# Replacements in an antibody Fv against a Nocardia DUF222 protein

The target was a DUF222 domain-containing protein from Nocardia.

Target sequence: MEQARVAAERSLRVALEVLDRRRAVSQLDALADSSTVAAVRTLVRADLVPSRELGAAVLAVVHIVMVDERSAEICARYLRGSRRLALAARIERCGPRGWRLTALRIS

Starting Fv, with heavy (HC) and light (LC) chains each numbered sequentially: VH: EVTLKESGPALVKPTQTLTLTCTFSGFSLSDALVSVGWIRQPPGKALEWLANINSVDKKSYNPSLKNRLTISKDTSKNQVVLTMTNMDPVDTATYYCARDSDIEAFVWGQGTMVTVSS VL: DIQMTQSPSSLSASVGDRVTITCLASEDIGIVLAWYQQKPGKAPKLLIYADDNLASGVPSRFSGSGSGTDYTLTISSLQPEDFATYYCQQYWGFPFTFGGGTKVEIK

The two are predicted to dock like this:
Amino acid sequence: MEQARVAAERSLRVALEVLDRRRAVSQLDALADSSTVAAVRTLVRADLVPSRELGAAVLAVVHIVMVDERSAEICARYLRGSRRLALAARIERCGPRGWRLTALRIS
Amino acid sequence: EVTLKESGPALVKPTQTLTLTCTFSGFSLSDALVSVGWIRQPPGKALEWLANINSVDKKSYNPSLKNRLTISKDTSKNQVVLTMTNMDPVDTATYYCARDSDIEAFVWGQGTMVTVSS
Amino acid sequence: DIQMTQSPSSLSASVGDRVTITCLASEDIGIVLAWYQQKPGKAPKLLIYADDNLASGVPSRFSGSGSGTDYTLTISSLQPEDFATYYCQQYWGFPFTFGGGTKVEIK
Repeated sequence: MEQARVAAERSLRVALEVLDRRRAVSQLDALADSSTVAAVRTLVRADLVPSRELGAAVLAVVHIVMVDERSAEICARYLRGSRRLALAARIERCGPRGWRLTALRIS
Repeated sequence: EVTLKESGPALVKPTQTLTLTCTFSGFSLSDALVSVGWIRQPPGKALEWLANINSVDKKSYNPSLKNRLTISKDTSKNQVVLTMTNMDPVDTATYYCARDSDIEAFVWGQGTMVTVSS
Repeated sequence: DIQMTQSPSSLSASVGDRVTITCLASEDIGIVLAWYQQKPGKAPKLLIYADDNLASGVPSRFSGSGSGTDYTLTISSLQPEDFATYYCQQYWGFPFTFGGGTKVEIK
């Protein structure tokens, strides 16, 4: 739980910064699986990141539910200016290299 | 203090394979937000990115050169190795290794000049 | 691939002059852009990262600005040690790409 929570908060914070074009996409390569990184890249390049005009995303409340020892589901809130927004994610322990995002859906 | 030092042959014959080693200190490739890359610069010309490798062994290559490049690492030795096959005189350049980390771009080694000629 | 178009390719200036160098990105890279200084026979040195942040030890006469696709490096009062070649670089996504360089020469 504690390791999964620390990984989730860091990975989501980095992901939000990438979605805002404030951080290089490659900074997700060690924090997310390849399909999740590709999905983020597509959202950014296609200009499909919701509510980006409202300001930089700042991670707020993170709720985590362990599915088993190796996986957790995440529901979180983030802020853009005064607007509260939501995201859902999944993290999994992938081999000896620790926890990675395996799904991310923003709204 | 971050330092990187390139080592390898100064002279390579056409068609041979170039192997360059980057030995670094002041950071670790075990850091999830850190990677090491290679960049080259032909005499009097612009910089060209070649490859990057990160803490989870994710490798990225310049698409125009990807069939000729291989990057690998030895985290315990603080080393990154670049191999470039089928060298040609147009590949004559200074080759740099560099640390790419967090929100900072590259911090560069001193470079090593590689000349490709018969 | 993201193309970086840097201008001018060279310029002549006197000590004390204000110097401006521009880079255009072929697509939106946000603030994920760096500027480097290179003197003959030396490796490039990081000046500016994330568009407008000075690297450690870089004099305040250097500044970066811009976002999206248009970026500017400004030297507010040129000093003798500033005669060098300057490069911009996008690092938003692979492949990383550089501008063609701007050689700043003494007039």

All the structures here were predicted by computer, and the outcomes were calculated from their interfaces rather than measured.

1. The HC A32L + LC G93E variant was predicted to leave the antibody better able to bind the target. In CDR-H1, alanine had only grazed target R10, A30 and L31, whereas the longer leucine packed against A30 and L31. In CDR-L3, glycine had made no lasting contact, and glutamate formed salt bridges with R41 and R45 on a target helix. Next door, LC W92 gave up target R45 and gained V18 and R23. Both the added hydrophobic surface and the charge pairing could have helped, but they came together, so neither can take the credit. This variant became the parent sequence.

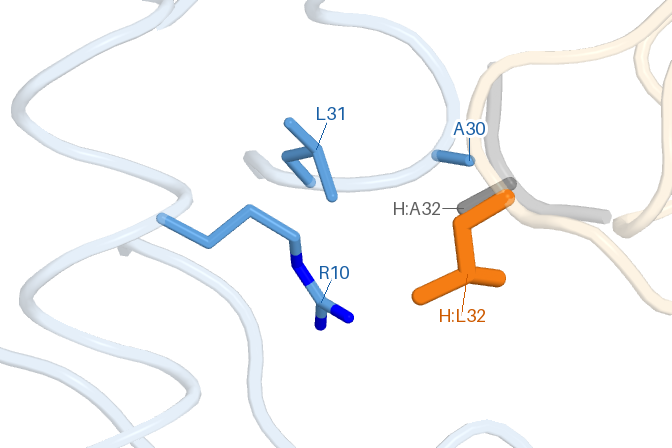
HC A32L beside target R10, A30 and L31, with the old side chain in gray, the new one in orange and target residues in blue. Throughout, dashed lines are the polar contacts of just the one model drawn; the description keeps to bonds found in a majority of the models.

2. For HC L33Y, the affinity forecast was a decline from the parent sequence. This CDR-H1 leucine had rested against target L31 and made a backbone hydrogen bond to target Q27. Tyrosine lost both contacts and lay against target R10 instead. Perhaps the larger, more polar ring could not sit where leucine had, and disturbed the backbone. Leucine stayed.

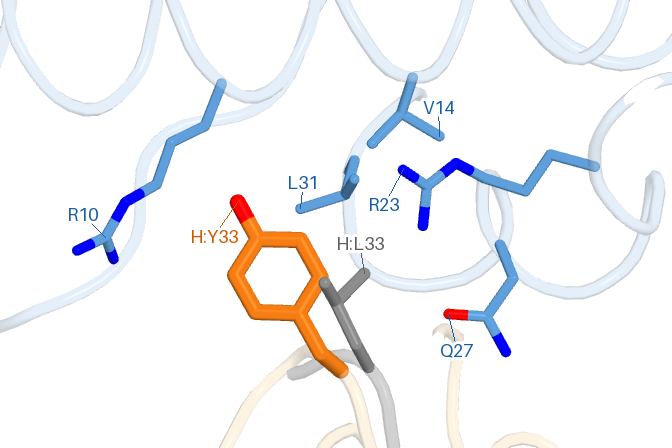
HC L33Y with target R10, V14, R23, Q27 and L31.

3. With the parent sequence as the baseline, LC G30D sharply lowered predicted affinity. The glycine, in CDR-L1, had only brushed target R21. With aspartate, the complex could not be modelled reliably, so there were no new contacts to inspect. An acid might seem a natural partner for arginine, but the loop may have depended on glycine's small size or unusual backbone freedom. The replacement was dropped.

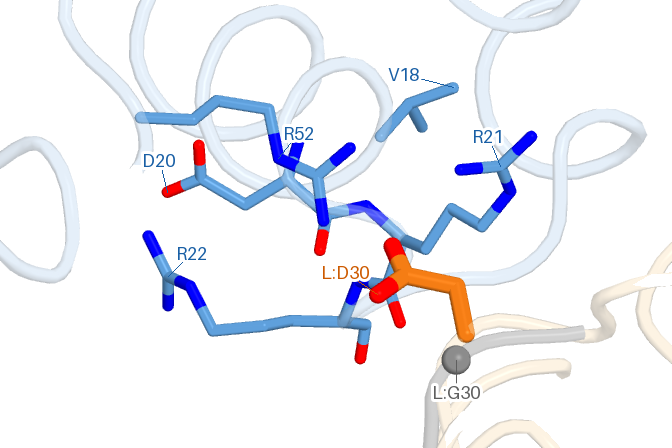
LC G30D laid onto the parent's pose, with target V18, D20, R21, R22 and R52.

4. The HC K58A + LC G30W variant was expected to be far less able to bind, and was set aside. In the parent, the CDR-H2 lysine had lain against target D29 and formed a salt bridge with it, while the glycine sat at the edge of target R21. No trustworthy binding arrangement emerged for the variant. Alanine could not supply the charge, and tryptophan may have distorted CDR-L1, but their effects could not be separated.

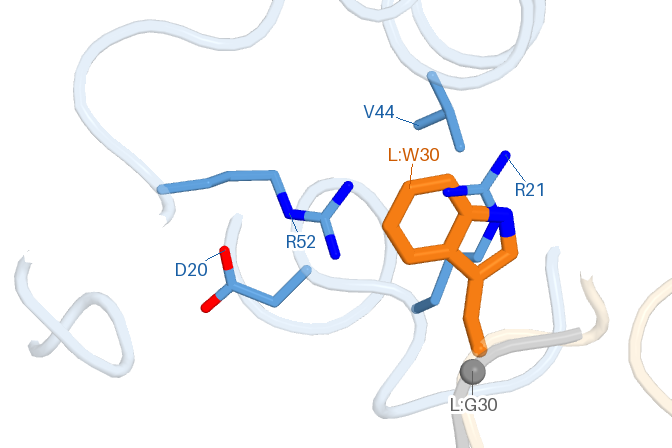
LC G30W superimposed on the parent's pose, with target D20, R21, V44 and R52.

5. For HC I103K, the computed affinity was an improvement over the parent sequence. Neither isoleucine nor lysine at this CDR-H3 position made a persistent contact with the target, so the contacts did not explain the gain. The replacement was carried forward, joining HC A32L and LC G93E in the parent sequence.

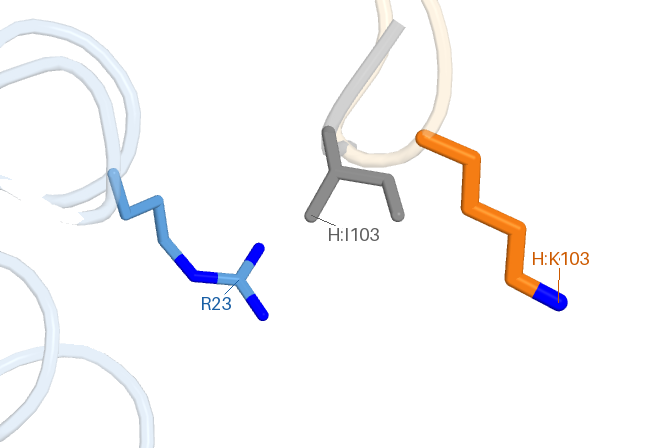
HC I103K shown with target R23.

6. Relative to that updated parent, HC V56I + LC V32A greatly reduced predicted affinity. In CDR-H2, valine had packed against target A30 and R97, with a backbone hydrogen bond to R97. Isoleucine kept A30 but traded R97 for target R100. In CDR-L1, valine had spanned target R22, R23 and A24, whereas alanine reached only A24. LC Y91 and W92 also closed on A24, and Y91 gained a backbone hydrogen bond to target S26. However, HC L33 lost its bond to target Q27, LC W92 lost target V18, and LC E93 lost target V25. Two modest changes in size had apparently shifted the fit across the interface. Neither was kept.

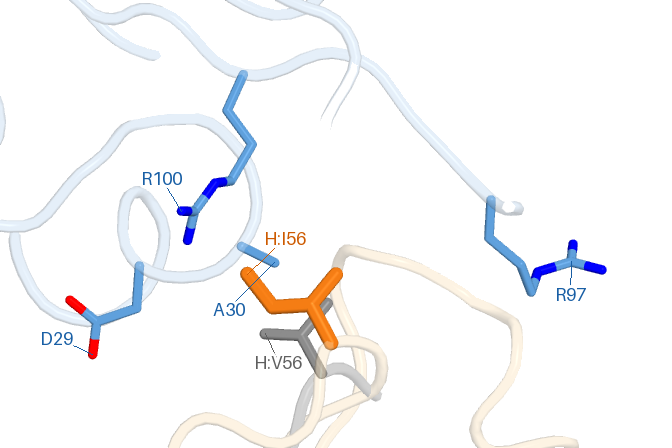
HC V56I with target D29, A30, R97 and R100.

7. The LC V32Y variant was predicted to leave the antibody much less able to bind. Valine had fitted against the target loop at R22, R23 and A24, and with tyrosine the antibody could not be placed with confidence. A large aromatic ring was probably too much for a site that suited a compact, branched side chain. The parent kept its valine.

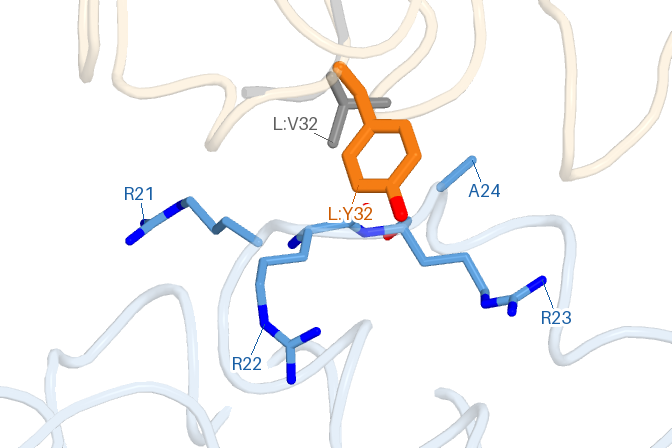
LC V32Y laid onto the parent's pose, with target R21, R22, R23 and A24.

8. For LC W92S + LC E93G, the modelled affinity showed a steep decline from the parent sequence. The CDR-L3 tryptophan had packed against target V18, R21, R23, V25 and V44. Serine preserved only the hydrogen bond between its backbone and that of V25. Returning LC position 93 to glycine removed the salt bridges to target R41 and R45, along with further packing on V25. The loop thus lost both a broad nonpolar surface and its charge pairing, and either could have been costly. The pair was discarded.

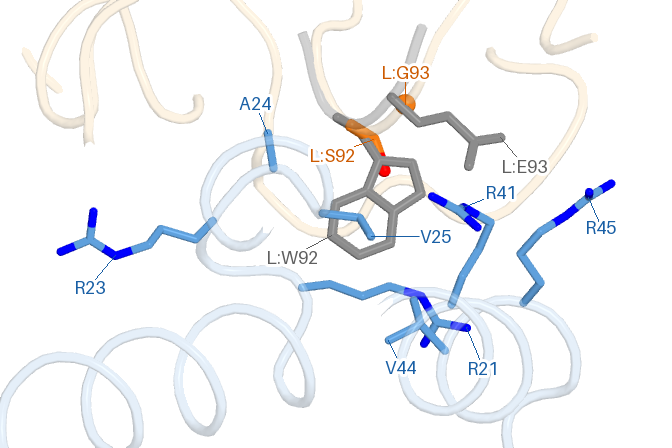
LC W92S + LC E93G with target R21, R23, V25, R41, V44 and R45.

9. Against the parent baseline, HC L33N + LC Y91H lowered predicted affinity and was not adopted. Asparagine formed a hydrogen bond to target R10, but leucine's packing on target L31 and backbone bond to target Q27 were gone. In CDR-L3, histidine skimmed target A24 just as tyrosine had. The HC change echoed variant 2, suggesting that contact with R10 was a poor exchange for what leucine offered, although a cost from histidine could not be excluded.

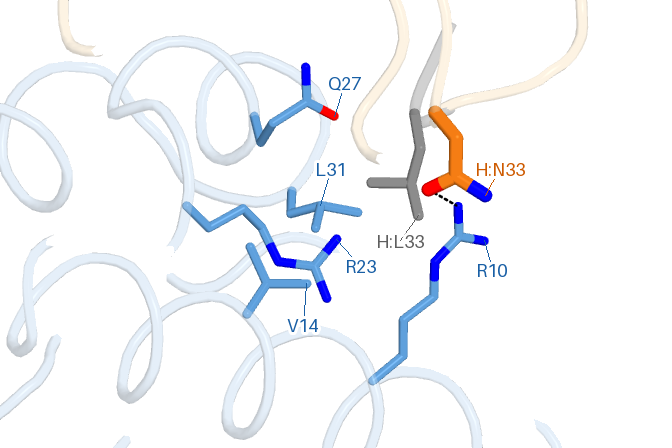
HC L33N with target R10, V14, R23, Q27 and L31.

10. The LC W92Y variant was expected to bind less well than the parent sequence. Tyrosine retained the packing on target R21, R23, V25 and V44, and the backbone pairing with V25. At target V18, packing gave way to a hydrogen bond with the backbone, and LC D28 gained a salt bridge to target R52. These polar additions apparently did not make up for the loss of tryptophan's broader ring system, so tryptophan remained.

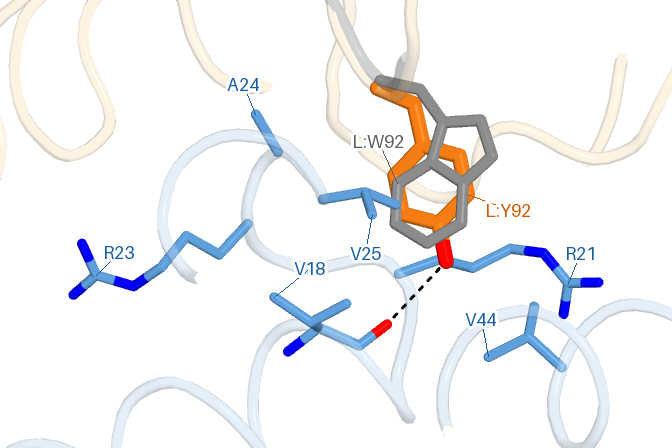
LC W92Y among target V18, R21, R23, A24, V25 and V44.

11. For LC V32K, the affinity prediction was a large drop from the parent sequence. Valine's contacts with target R22, R23 and A24 gave way to a complex too uncertain to interpret. Lysine would have brought a long, positively charged chain toward a run of arginines. Repulsion was plausible, but uncharged tyrosine had also fared badly, so size and shape probably mattered too. The parent was unchanged.

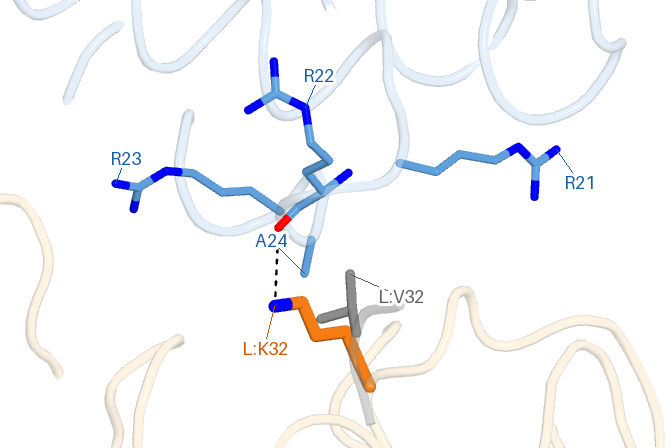
LC V32K with target R21, R22, R23 and A24.

12. Compared with the parent sequence, LC G30F + LC V32A cut computed affinity severely. Phenylalanine packed against target R21, V44 and R45, where glycine had hardly reached R21. Alanine, though, kept only a glancing contact with A24 from valine's hold on target R22 to A24. LC E27 gained packing on target R45, and the backbone hydrogen bond of LC D28 moved from target R21 to R45. HC L32 exchanged target A30 for R10, and HC L33 lost its bond to target Q27. The new contacts seemed to come at the price of a displaced interface, and the pair was rejected.

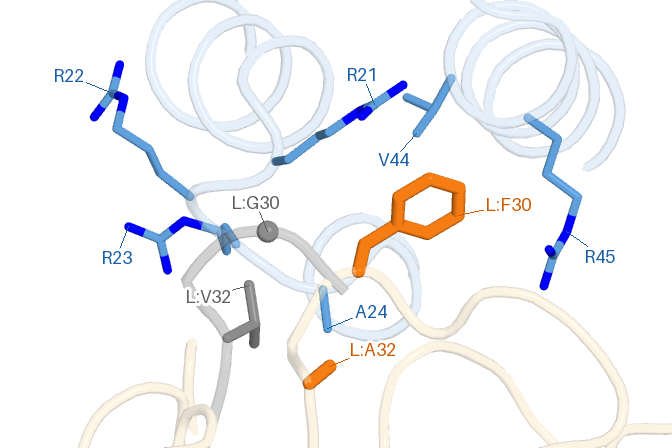
LC G30F + LC V32A with target R21, R22, R23, A24, V44 and R45.

13. The LC F94Y variant was predicted to leave the antibody about as able to bind as before. Both rings packed against target S26 from CDR-L3, which suggested that the shared aromatic surface did the work and the added hydroxyl mattered little. The parent retained phenylalanine.

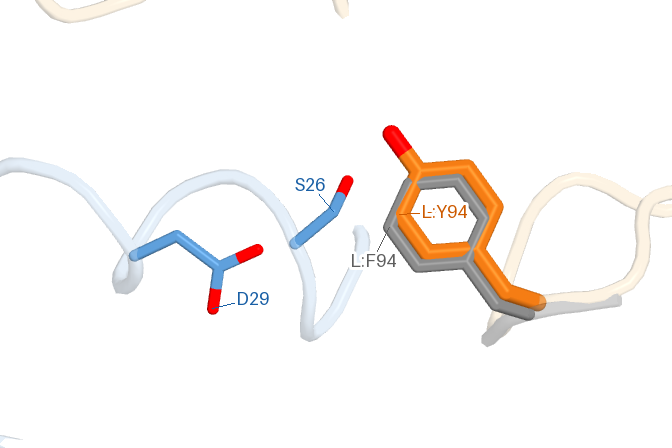
LC F94Y with target S26 and D29.

14. For HC N54T + LC G30S, the affinity estimate fell far below the parent sequence, and neither replacement was retained. The CDR-H2 asparagine had lightly touched target D29 and A30, as the glycine had target R21. The variant gave no dependable model of the complex. Those faint contacts did not explain the loss. A need for glycine in shaping CDR-L1 would fit the earlier results, but threonine may also have contributed.

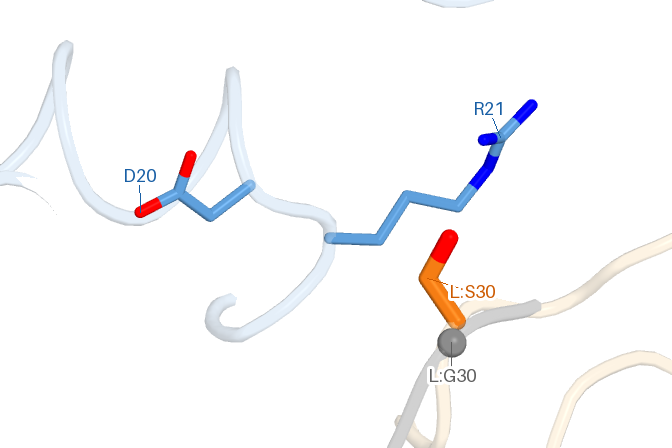
LC G30S overlaid on the parent's pose, with target D20 and R21.

15. With the parent sequence as the reference, LC F96Q kept predicted affinity near baseline. This CDR-L3 phenylalanine had only just reached target S26, and glutamine made no stable contact. LC E93 also lost its packing on target V25, at little apparent cost. The position seemed peripheral enough to accept a polar side chain, but the parent stayed as it was.

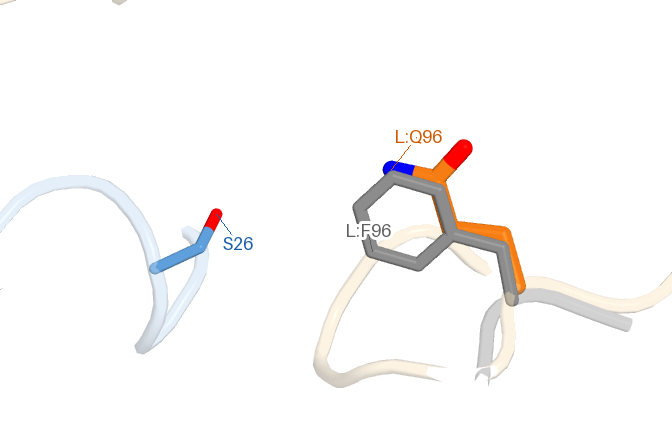
LC F96Q shown with target S26.

16. The HC K58Y variant was expected to leave the antibody far less able to bind. Lysine had offered target D29 both packing and a salt bridge, and with tyrosine no reliable placement was found. Here the position changed alone, which pointed to the flexible, positively charged side chain as important and was consistent with the alanine result in variant 4. Lysine was kept.

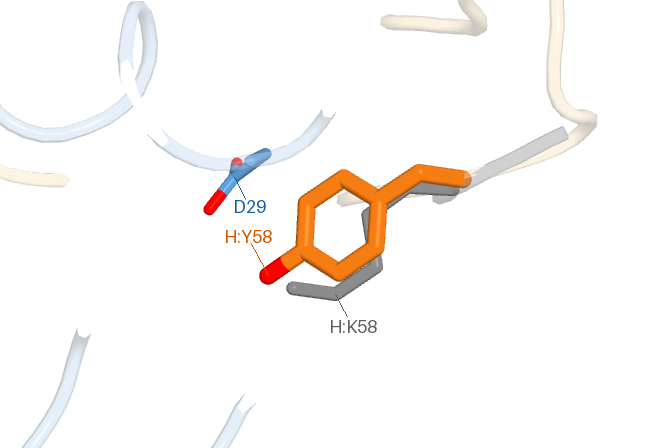
HC K58Y laid onto the parent's pose, with target D29.

17. For HC V56Q + LC W92Y, the affinity forecast was a major decline from the parent sequence. Valine had contacted target A30 and R97, and tryptophan the patch around target V18, V25 and V44. The variant's own contacts were too uncertain to read. LC W92Y alone had cost less in variant 10, so the longer, polar glutamine probably added to the damage, by itself or in combination. Neither was carried forward.

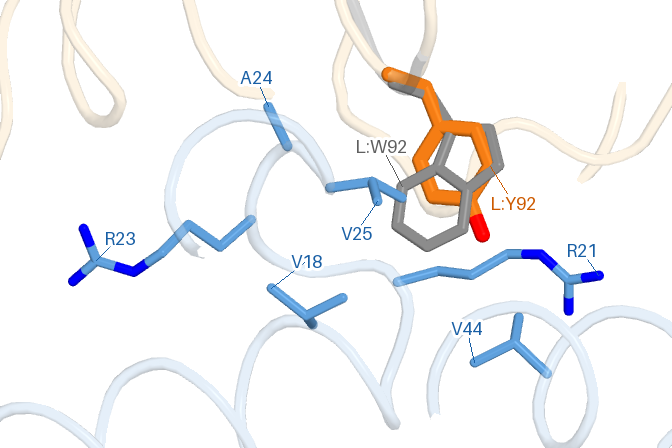
LC W92Y superimposed on the parent's pose, with target V18, R21, R23, A24, V25 and V44.

The best design overall was variant 5, carrying HC A32L + HC I103K + LC G93E. It was predicted to bind far better than the starting Fv, and its interface was modelled with confidence.

Final sequence: VH: EVTLKESGPALVKPTQTLTLTCTFSGFSLSDLLVSVGWIRQPPGKALEWLANINSVDKKSYNPSLKNRLTISKDTSKNQVVLTMTNMDPVDTATYYCARDSDKEAFVWGQGTMVTVSS VL: DIQMTQSPSSLSASVGDRVTITCLASEDIGIVLAWYQQKPGKAPKLLIYADDNLASGVPSRFSGSGSGTDYTLTISSLQPEDFATYYCQQYWEFPFTFGGGTKVEIK

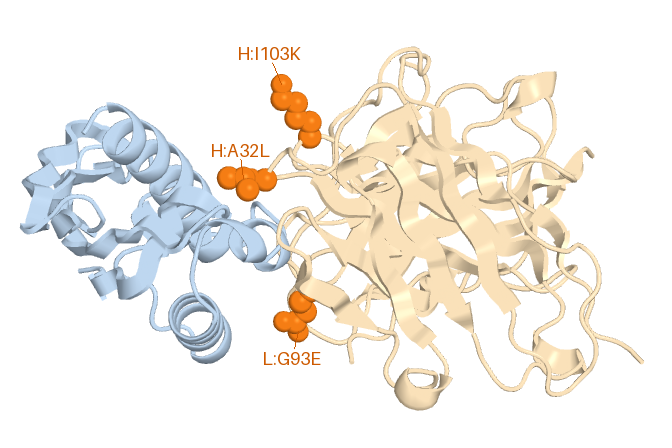
The whole final complex, with the target in pale blue, the binder in pale orange and side chains that differ from the start as orange spheres.

So what did this target want from a binder? The predictions favored a close fit to the target's R21 to A24 loop and the helices around it. LC W92 supplied a broad aromatic surface and backbone pairing with target V25. LC V32 supplied a compact nonpolar side chain, while LC D28 and I31 held target R21 through backbone hydrogen bonds. Glycine was preferred at LC position 30, although only aspartate was tested there alone.

They also favored complementary charges: LC D28 with target R21, LC E27 with target R45, LC E93 with target R41 and R45, HC D102 with target R23, and HC K58 with target D29. Aliphatic side chains at HC L32, L33 and V56 covered target A30 and L31, with backbone bonds from HC L33 to target Q27 and from HC V56 to target R97. HC L32 and LC E93 were favored as a pair, and HC K103 for reasons the contacts did not reveal. LC positions 94 and 96 each tolerated the one replacement tried.

The predictions argued against bulk or positive charge at LC position 32, a smaller side chain at LC position 92, and giving up HC L33 or K58. Combinations that shrank LC V32 or replaced HC V56 also fared poorly. Above all, they favored adding contacts while preserving the existing backbone hydrogen bonds and the close fit around the target loop.